# Mutating a minibinder against an actinomycete carrier domain

The target is a carrier domain-containing protein from Actinomycetes.

Target sequence: MEVWNMNDVQGTILEIVGSLLERANKGDVEVTLDAPIHGDGLGLDSLETAELSALLEDEFGTDPFGAGLMPENISEIVAFYATVEGAGESALA

Starting binder sequence: QSPLERARLNYIAALARPGITPAEIRREYDKAMAVVNAEPNPEEAMMYDMGLFYARRGYRRRERAQ

Predicted complex (target, then binder):
Amino acid sequence: MEVWNMNDVQGTILEIVGSLLERANKGDVEVTLDAPIHGDGLGLDSLETAELSALLEDEFGTDPFGAGLMPENISEIVAFYATVEGAGESALA
Amino acid sequence: QSPLERARLNYIAALARPGITPAEIRREYDKAMAVVNAEPNPEEAMMYDMGLFYARRGYRRRERAQ
Repeated sequence: MEVWNMNDVQGTILEIVGSLLERANKGDVEVTLDAPIHGDGLGLDSLETAELSALLEDEFGTDPFGAGLMPENISEIVAFYATVEGAGESALA
Repeated sequence: QSPLERARLNYIAALARPGITPAEIRREYDKAMAVVNAEPNPEEAMMYDMGLFYARRGYRRRERAQ
């Protein structure tokens, strides 16, 4: 069906995370691919992480948290979608 | 019924309330997490933290309907 552009996927994920942080009054937190999602990084708690998970599912039809994964940063979230998209295409690379 | 289980069930019941607001969800979550954070057994605390995560994730469909 729809093929994801990984630059667009990354940008969308960053926007979602930014919106969540702004809504949580954490708009001054720097959003980087390598920042830990929890703790001293982006500082999401499990409520905010559940909201992120739901927004990702709404956008992409799946999300790593719902798949039982525990990505540590945004880069790992992006990699999840690259794996899902690439599994259908890269089998014959 | 353990304090952890009571906290989890109270949070789930709060999420089921028609018209609950984001501010109310945050408040109910914080109440439940206070119990989770007081749990000395880290495996139990983590299990219940995950339970609150899945409860909130399941609420998403009702939130979108508004």

Every structure and binding outcome here comes from computation rather than experiment.

## Variant 1: D49M/R64A

Against the baseline, the best design so far and at this point the starting binder, D49M/R64A loses heavily on predicted affinity. In the baseline, two residues on the binder's third helix make polar contacts: Asp49 hydrogen-bonds to target Ser46, and Arg64 forms a salt bridge with target Asp58. Neither methionine nor alanine can reproduce these interactions, and the variant has no reliable bound structure. The damage cannot be assigned to either mutation alone, and both are discarded.

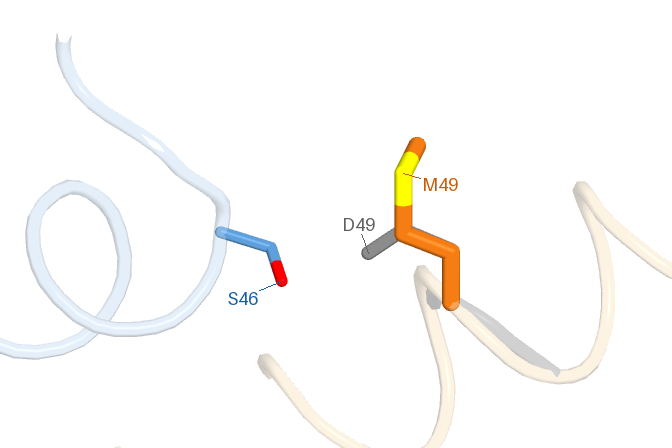
D49M near target Ser46, with the variant laid onto the earlier design's pose; close-ups show the old side chain in gray, the new in orange and target residues in blue. Throughout, dashed lines are the polar contacts of just the one model drawn; the text follows the consensus of the predictions, so the two can differ.

## Variant 2: R64K

Consider R64K. Relative to the baseline, predicted affinity is neither clearly raised nor lowered. Lysine still rests against target Asp58 but no longer forms the salt bridge. That ion pair appears dispensable, at least while a long, positive side chain remains nearby. The baseline keeps Arg64.

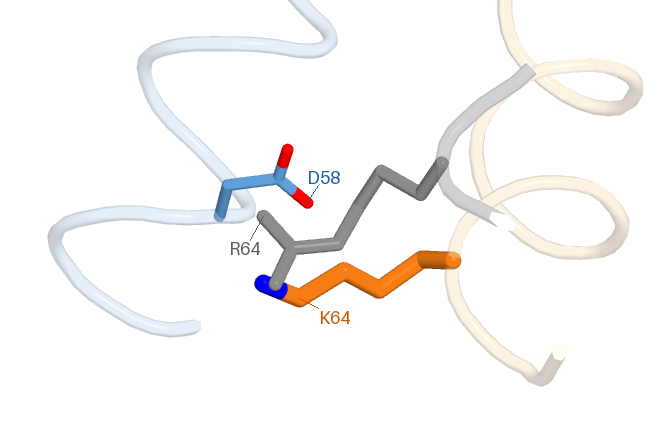
R64K beside target Asp58.

## Variant 3: Y29W/R56Y

Once Y29W/R56Y is made, the modelled interaction with the target is strengthened. On the binder's second helix, Tyr29 touches target Asp45 and Leu47 and hydrogen-bonds to Ser46; tryptophan instead lies against Ser46 and Leu47 without those bonds. On the third helix, Tyr56 covers target Leu47, Ala50 and Glu51 as arginine does, but a hydrogen bond replaces the salt bridge to Glu51.

Nearby, binder Arg60 gains a salt bridge to target Glu51, while binder Arg57 gains contact with target Ala54 and loses its bridge to Asp63. Broad rings plausibly suit the nonpolar patch formed by target Leu47 and Ala50, though neither mutation can be credited separately. Both enter the baseline.

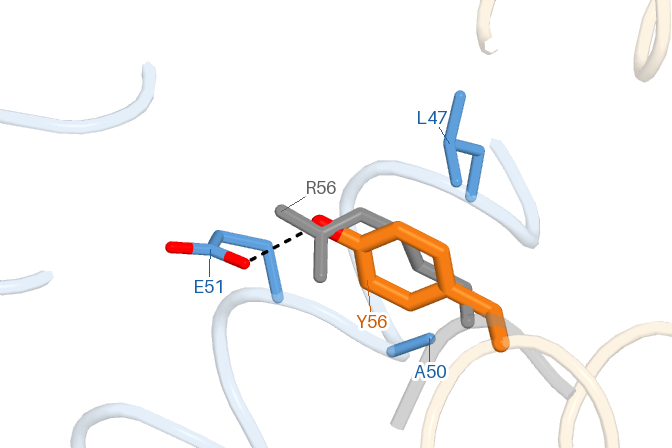
R56Y with target Leu47, Ala50 and Glu51.

## Variant 4: R61K

The verdict on R61K is that it destabilizes the predicted binding. Either side chain at this third-helix position forms a salt bridge with target Glu57. Elsewhere, binder Tyr56 loses its hydrogen bond to target Glu51, and binder Arg57 regains its bridge to target Asp63. These offsetting changes do not clearly explain the decline. Arg61 stays.

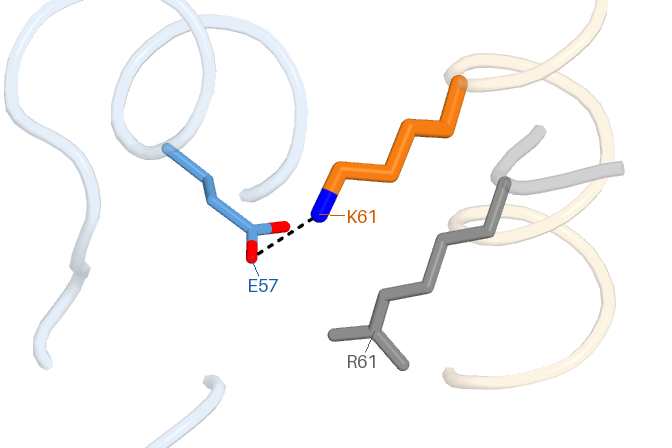
R61K beside target Glu57.

## Variant 5: R26F/Y56F

R26F/Y56F is predicted to bind far more loosely than the baseline. Binder Arg26, on the second helix, forms salt bridges with target Asp45 and Glu48 while lying against Leu47. Phenylalanine removes that charge, and at binder position 56 it removes the hydroxyl that bonds to target Glu51. No dependable binding arrangement emerges. Stripping polar partners from three acidic residues is a plausible cause, but the two mutations are not separated. Neither is kept.

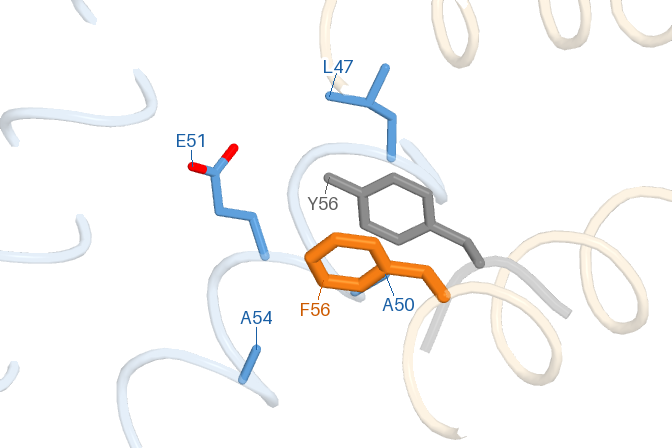
Y56F with target Leu47, Ala50, Glu51 and Ala54.

## Variant 6: Y56A/R64H

If we introduce Y56A/R64H, we see looser predicted binding. Alanine at binder position 56 only grazes target Leu47 and Ala50 and no longer reaches Glu51. Binder His64 trades the salt bridge to target Asp58 for a hydrogen bond and adds contacts with Ala54 and Leu55, while the neighboring binder arginines adjust their contacts. The lost tyrosine packing may outweigh these additions, although histidine could also contribute to the decline. The baseline stands.

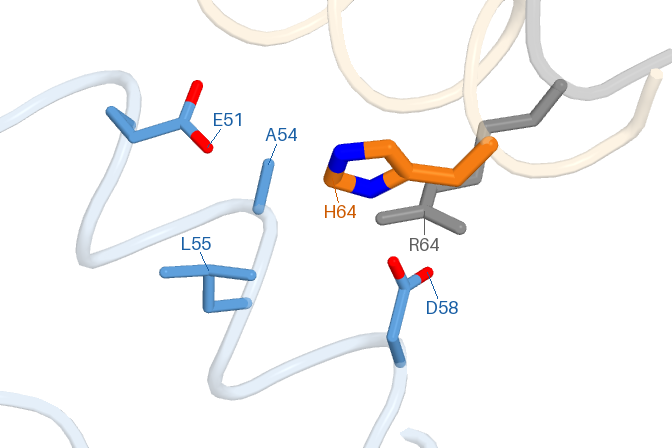
R64H with target Glu51, Ala54, Leu55 and Asp58.

## Variant 7: Q1P

Against the baseline, Q1P roughly ties on predicted affinity. The binder's first residue lies in a loop and makes no lasting contact with the target as either glutamine or proline, so little effect is expected. Gln1 is retained.

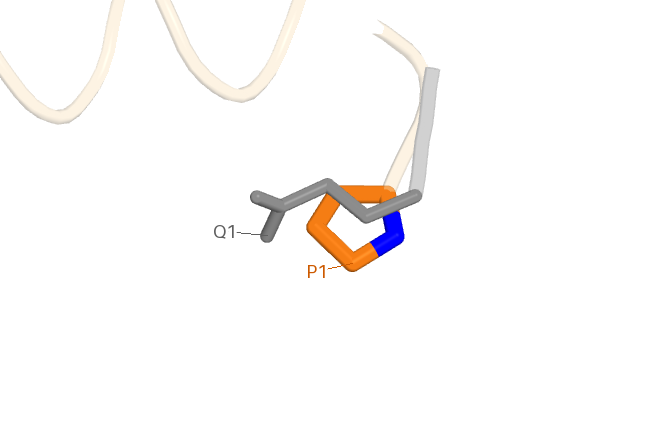
Q1P, with the old binder laid onto the new pose and no target residue close enough to draw.

## Variant 8: F53M

Consider F53M, which lowers the computed affinity. Both side chains reach from the binder's third helix to target Thr49, Ala50 and Phe65, but the surroundings change. Three polar links disappear: binder Arg26 to target Glu48, binder Tyr56 to target Glu51, and binder Arg57 to target Ser53. In exchange, binder Trp29 bonds to target Ser46 and touches Ala50, and binder Met50 touches target Gly68. A rigid ring may hold the interface in register better than flexible methionine does. Phe53 stays.

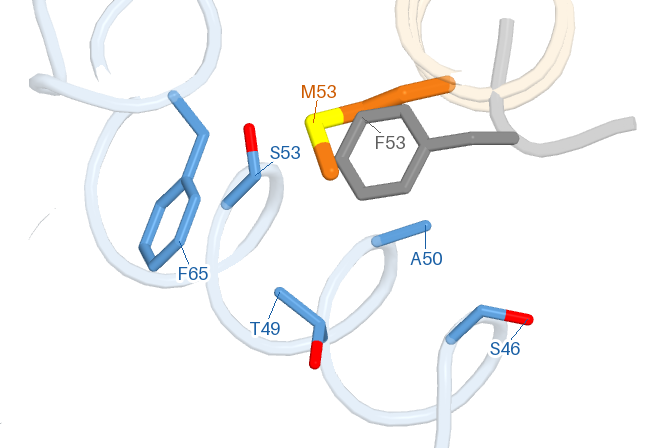
F53M with target Ser46, Thr49, Ala50, Ser53 and Phe65.

## Variant 9: R60M

Once R60M is made, the modelled interaction is undermined. In the baseline, Arg60 on the binder's third helix lies against target Ala54 and forms a salt bridge with Glu51. Methionine preserves the packing but loses the ion pair, which suggests that the charge matters on this acidic surface. The mutation is dropped.

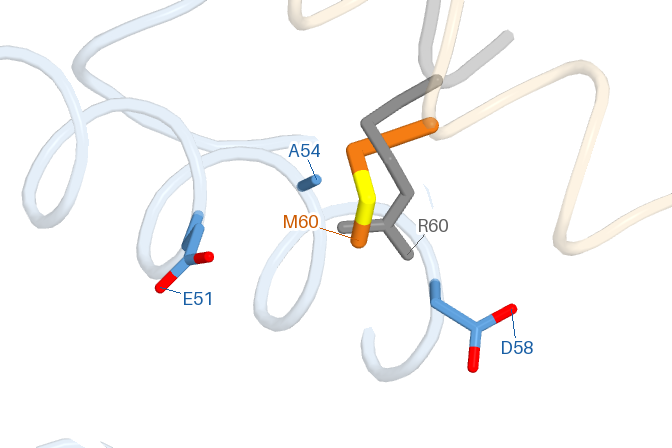
R60M with target Glu51, Ala54 and Asp58.

## Variant 10: W29L

W29L is strongly destabilizing for predicted binding. Binder Trp29 covers target Ser46 and Leu47, whereas leucine reaches only Leu47. Binder Arg57 regains its bridge to target Asp63, evidently without compensating. Hydrophobicity alone seems insufficient at position 29, and a flat ring that also covers the serine may be needed. The baseline keeps Trp29.

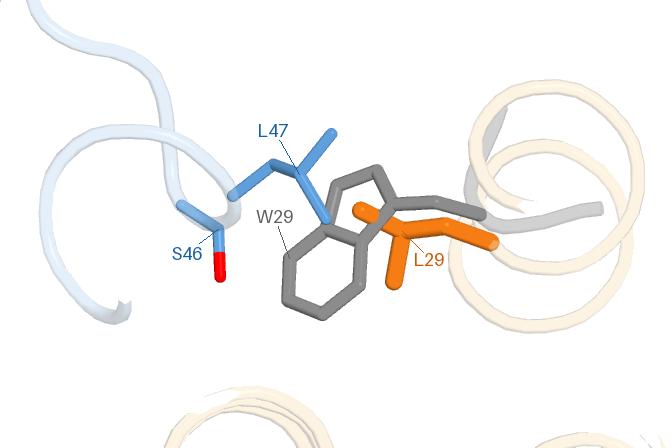
W29L with target Ser46 and Leu47.

## Variant 11: R26W

R26W probably binds more loosely than the baseline, according to the prediction. Tryptophan touches target Ala24, Leu47 and Glu48 but gives up arginine's salt bridges to Asp45 and Glu48. This single mutation isolates binder position 26, and suggests that extra packing is a poor exchange for a positive charge beside two carboxylates. Arg26 remains.

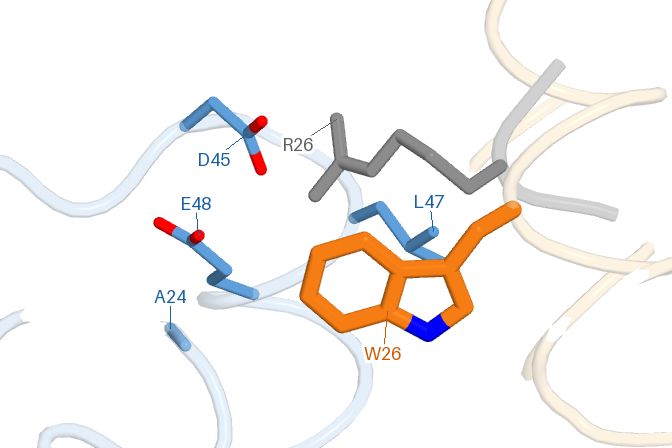
R26W with target Ala24, Asp45, Leu47 and Glu48.

## Variant 12: R57K

If we introduce R57K, the computed binding tightens. Lysine on the binder's third helix keeps arginine's hydrogen bond to target Ser53, its packing against Ser53 and Ala54, and its salt bridge to Glu57, and it adds a bridge to Asp63. Binder Trp29 gains a hydrogen bond to target Ser46, while binder Tyr56 and Arg60 lose their polar links to target Glu51.

Lysine's compact charged tip may fit well between the two acids. The Asp63 bridge is unlikely to be the whole explanation, because Arg57 also makes it in several variants that fare poorly. R57K joins the baseline.

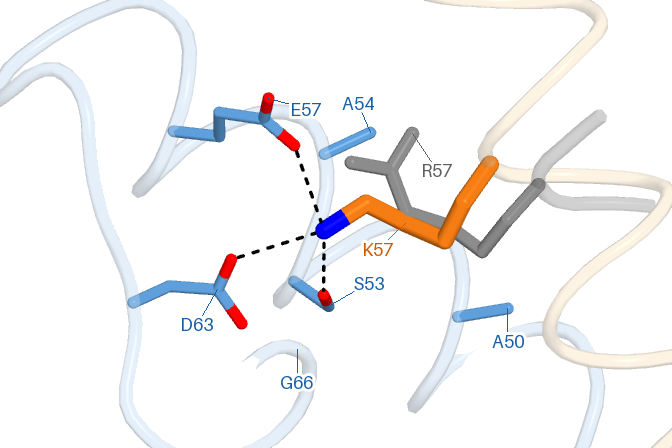
R57K with target Ala50, Ser53, Ala54, Glu57, Asp63 and Gly66.

## Variant 13: W29H

Against the baseline, W29H wins on predicted affinity. Histidine still covers target Ser46 and Leu47, though it lacks tryptophan's hydrogen bond to the serine. Binder Asp49 now bonds to that serine, and binder Ile25 comes into contact with target Leu47. The smaller ring may preserve the coverage that leucine loses while letting its neighbors approach the target. His29 is carried forward.

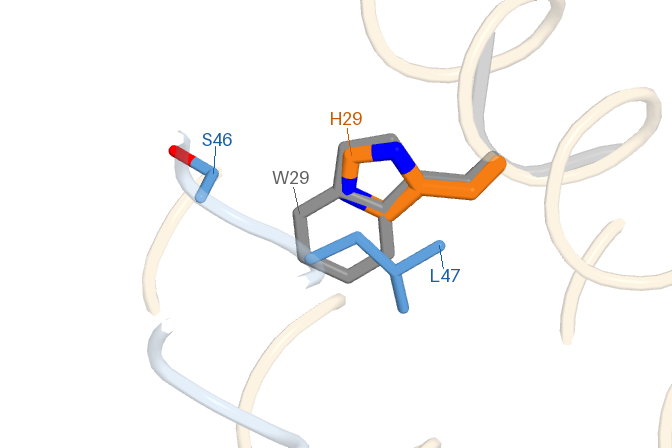
W29H with target Ser46 and Leu47.

## Variant 14: Y54F

Consider Y54F, which leaves predicted affinity about where it is. Tyr54, on the binder's third helix, only brushes target Phe65 and Gly66, and phenylalanine brushes only Gly66. The hydroxyl appears to contribute little at this edge of the interface. The baseline retains tyrosine.

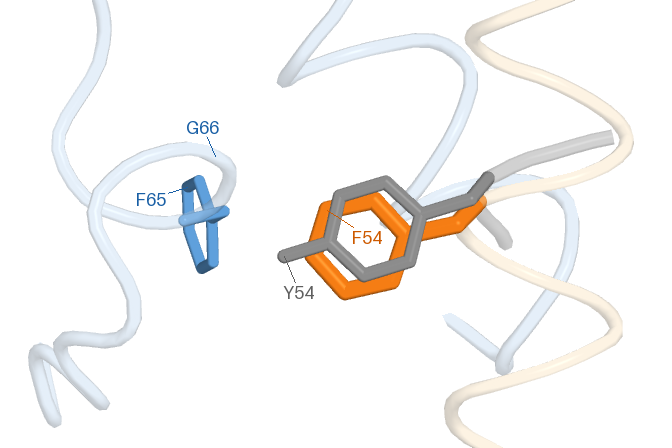
Y54F near target Phe65 and Gly66.

## Variant 15: R60L

Once R60L is made, the modelled interaction is severely weakened. In the current baseline, binder Arg60 lies against target Ala54 and pairs with Asp58. Leucine loses both contacts and settles against target Ala50 and Glu51, while binder Tyr56 loses contact with Glu51. As with methionine, the missing charge is a likely cause, and the shorter, branched side chain may also disturb local packing. Arg60 stays.

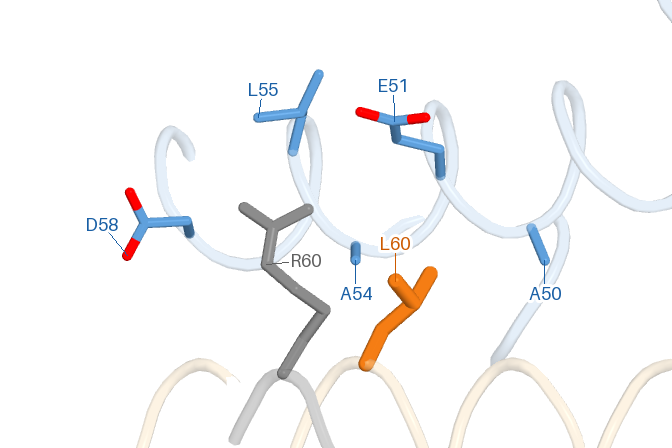
R60L with target Ala50, Glu51, Ala54, Leu55 and Asp58.

## Variant 16: R26K/Y56F

R26K/Y56F is judged destabilizing for predicted binding. Binder Lys26 keeps the positive charge but forms neither salt bridge to target Asp45 or Glu48, and it scarcely reaches Leu47. Binder Phe56 preserves tyrosine's packing against target Leu47, Ala50 and Glu51. The contacts point to position 26, where arginine's longer reach and forked tip may be needed to span both acids, but an effect of Y56F cannot be excluded. Neither mutation is kept.

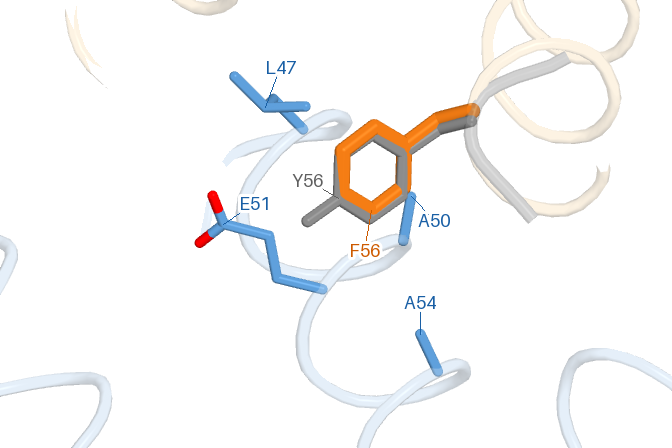
Y56F with target Leu47, Ala50, Glu51 and Ala54.

## The resulting design

The best design is variant 13, which differs from the start by Y29H/R56Y/R57K. It is predicted to bind far better than the starting binder, and its interface is modelled with confidence.

Final binder sequence: QSPLERARLNYIAALARPGITPAEIRREHDKAMAVVNAEPNPEEAMMYDMGLFYAYKGYRRRERAQ

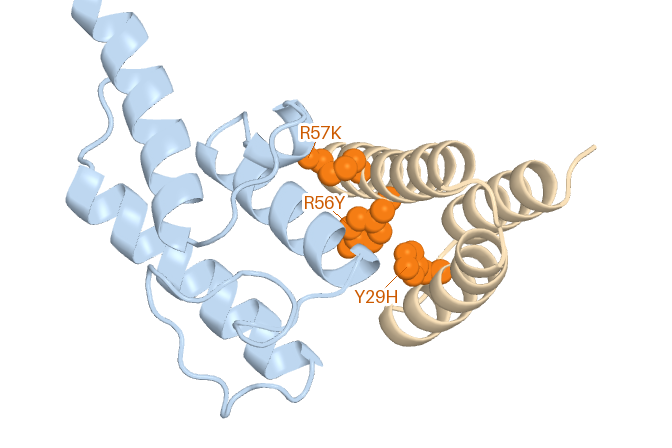
The final complex, with the target in pale blue, the binder in pale orange and side chains that differ from the start as orange spheres.

## What this target wants from a binder

The predictions favor rings over the target's central, largely nonpolar patch. Binder position 29 covers target Ser46 and Leu47, and histidine does best there, supported by binder Ile25 against the leucine and Asp49 bonded to the serine. Binder Phe53 lies against target Ala50, Ser53, Phe65 and Gly66. Binder Tyr56 covers target Leu47, Ala50 and Glu51, although its contribution is never tested alone.

Around this patch, the predictions favor positive charges matched to the target's acids: Arg26 for target Asp45 and Glu48, Lys57 for target Glu57 and Asp63, Arg60 for target Asp58, and Arg61 for target Glu57. Arginine and lysine are not freely interchangeable, since lysine is preferred at 57, arginine is preferred at 61, and either serves at 64.

The modelled results argue against hydrophobic replacements for binder Arg26 or Arg60, and against exchanging the ring at 29 for leucine or the ring at 53 for methionine. The mutations tried at binder positions 1 and 54, which make little or no contact, offer no predicted advantage.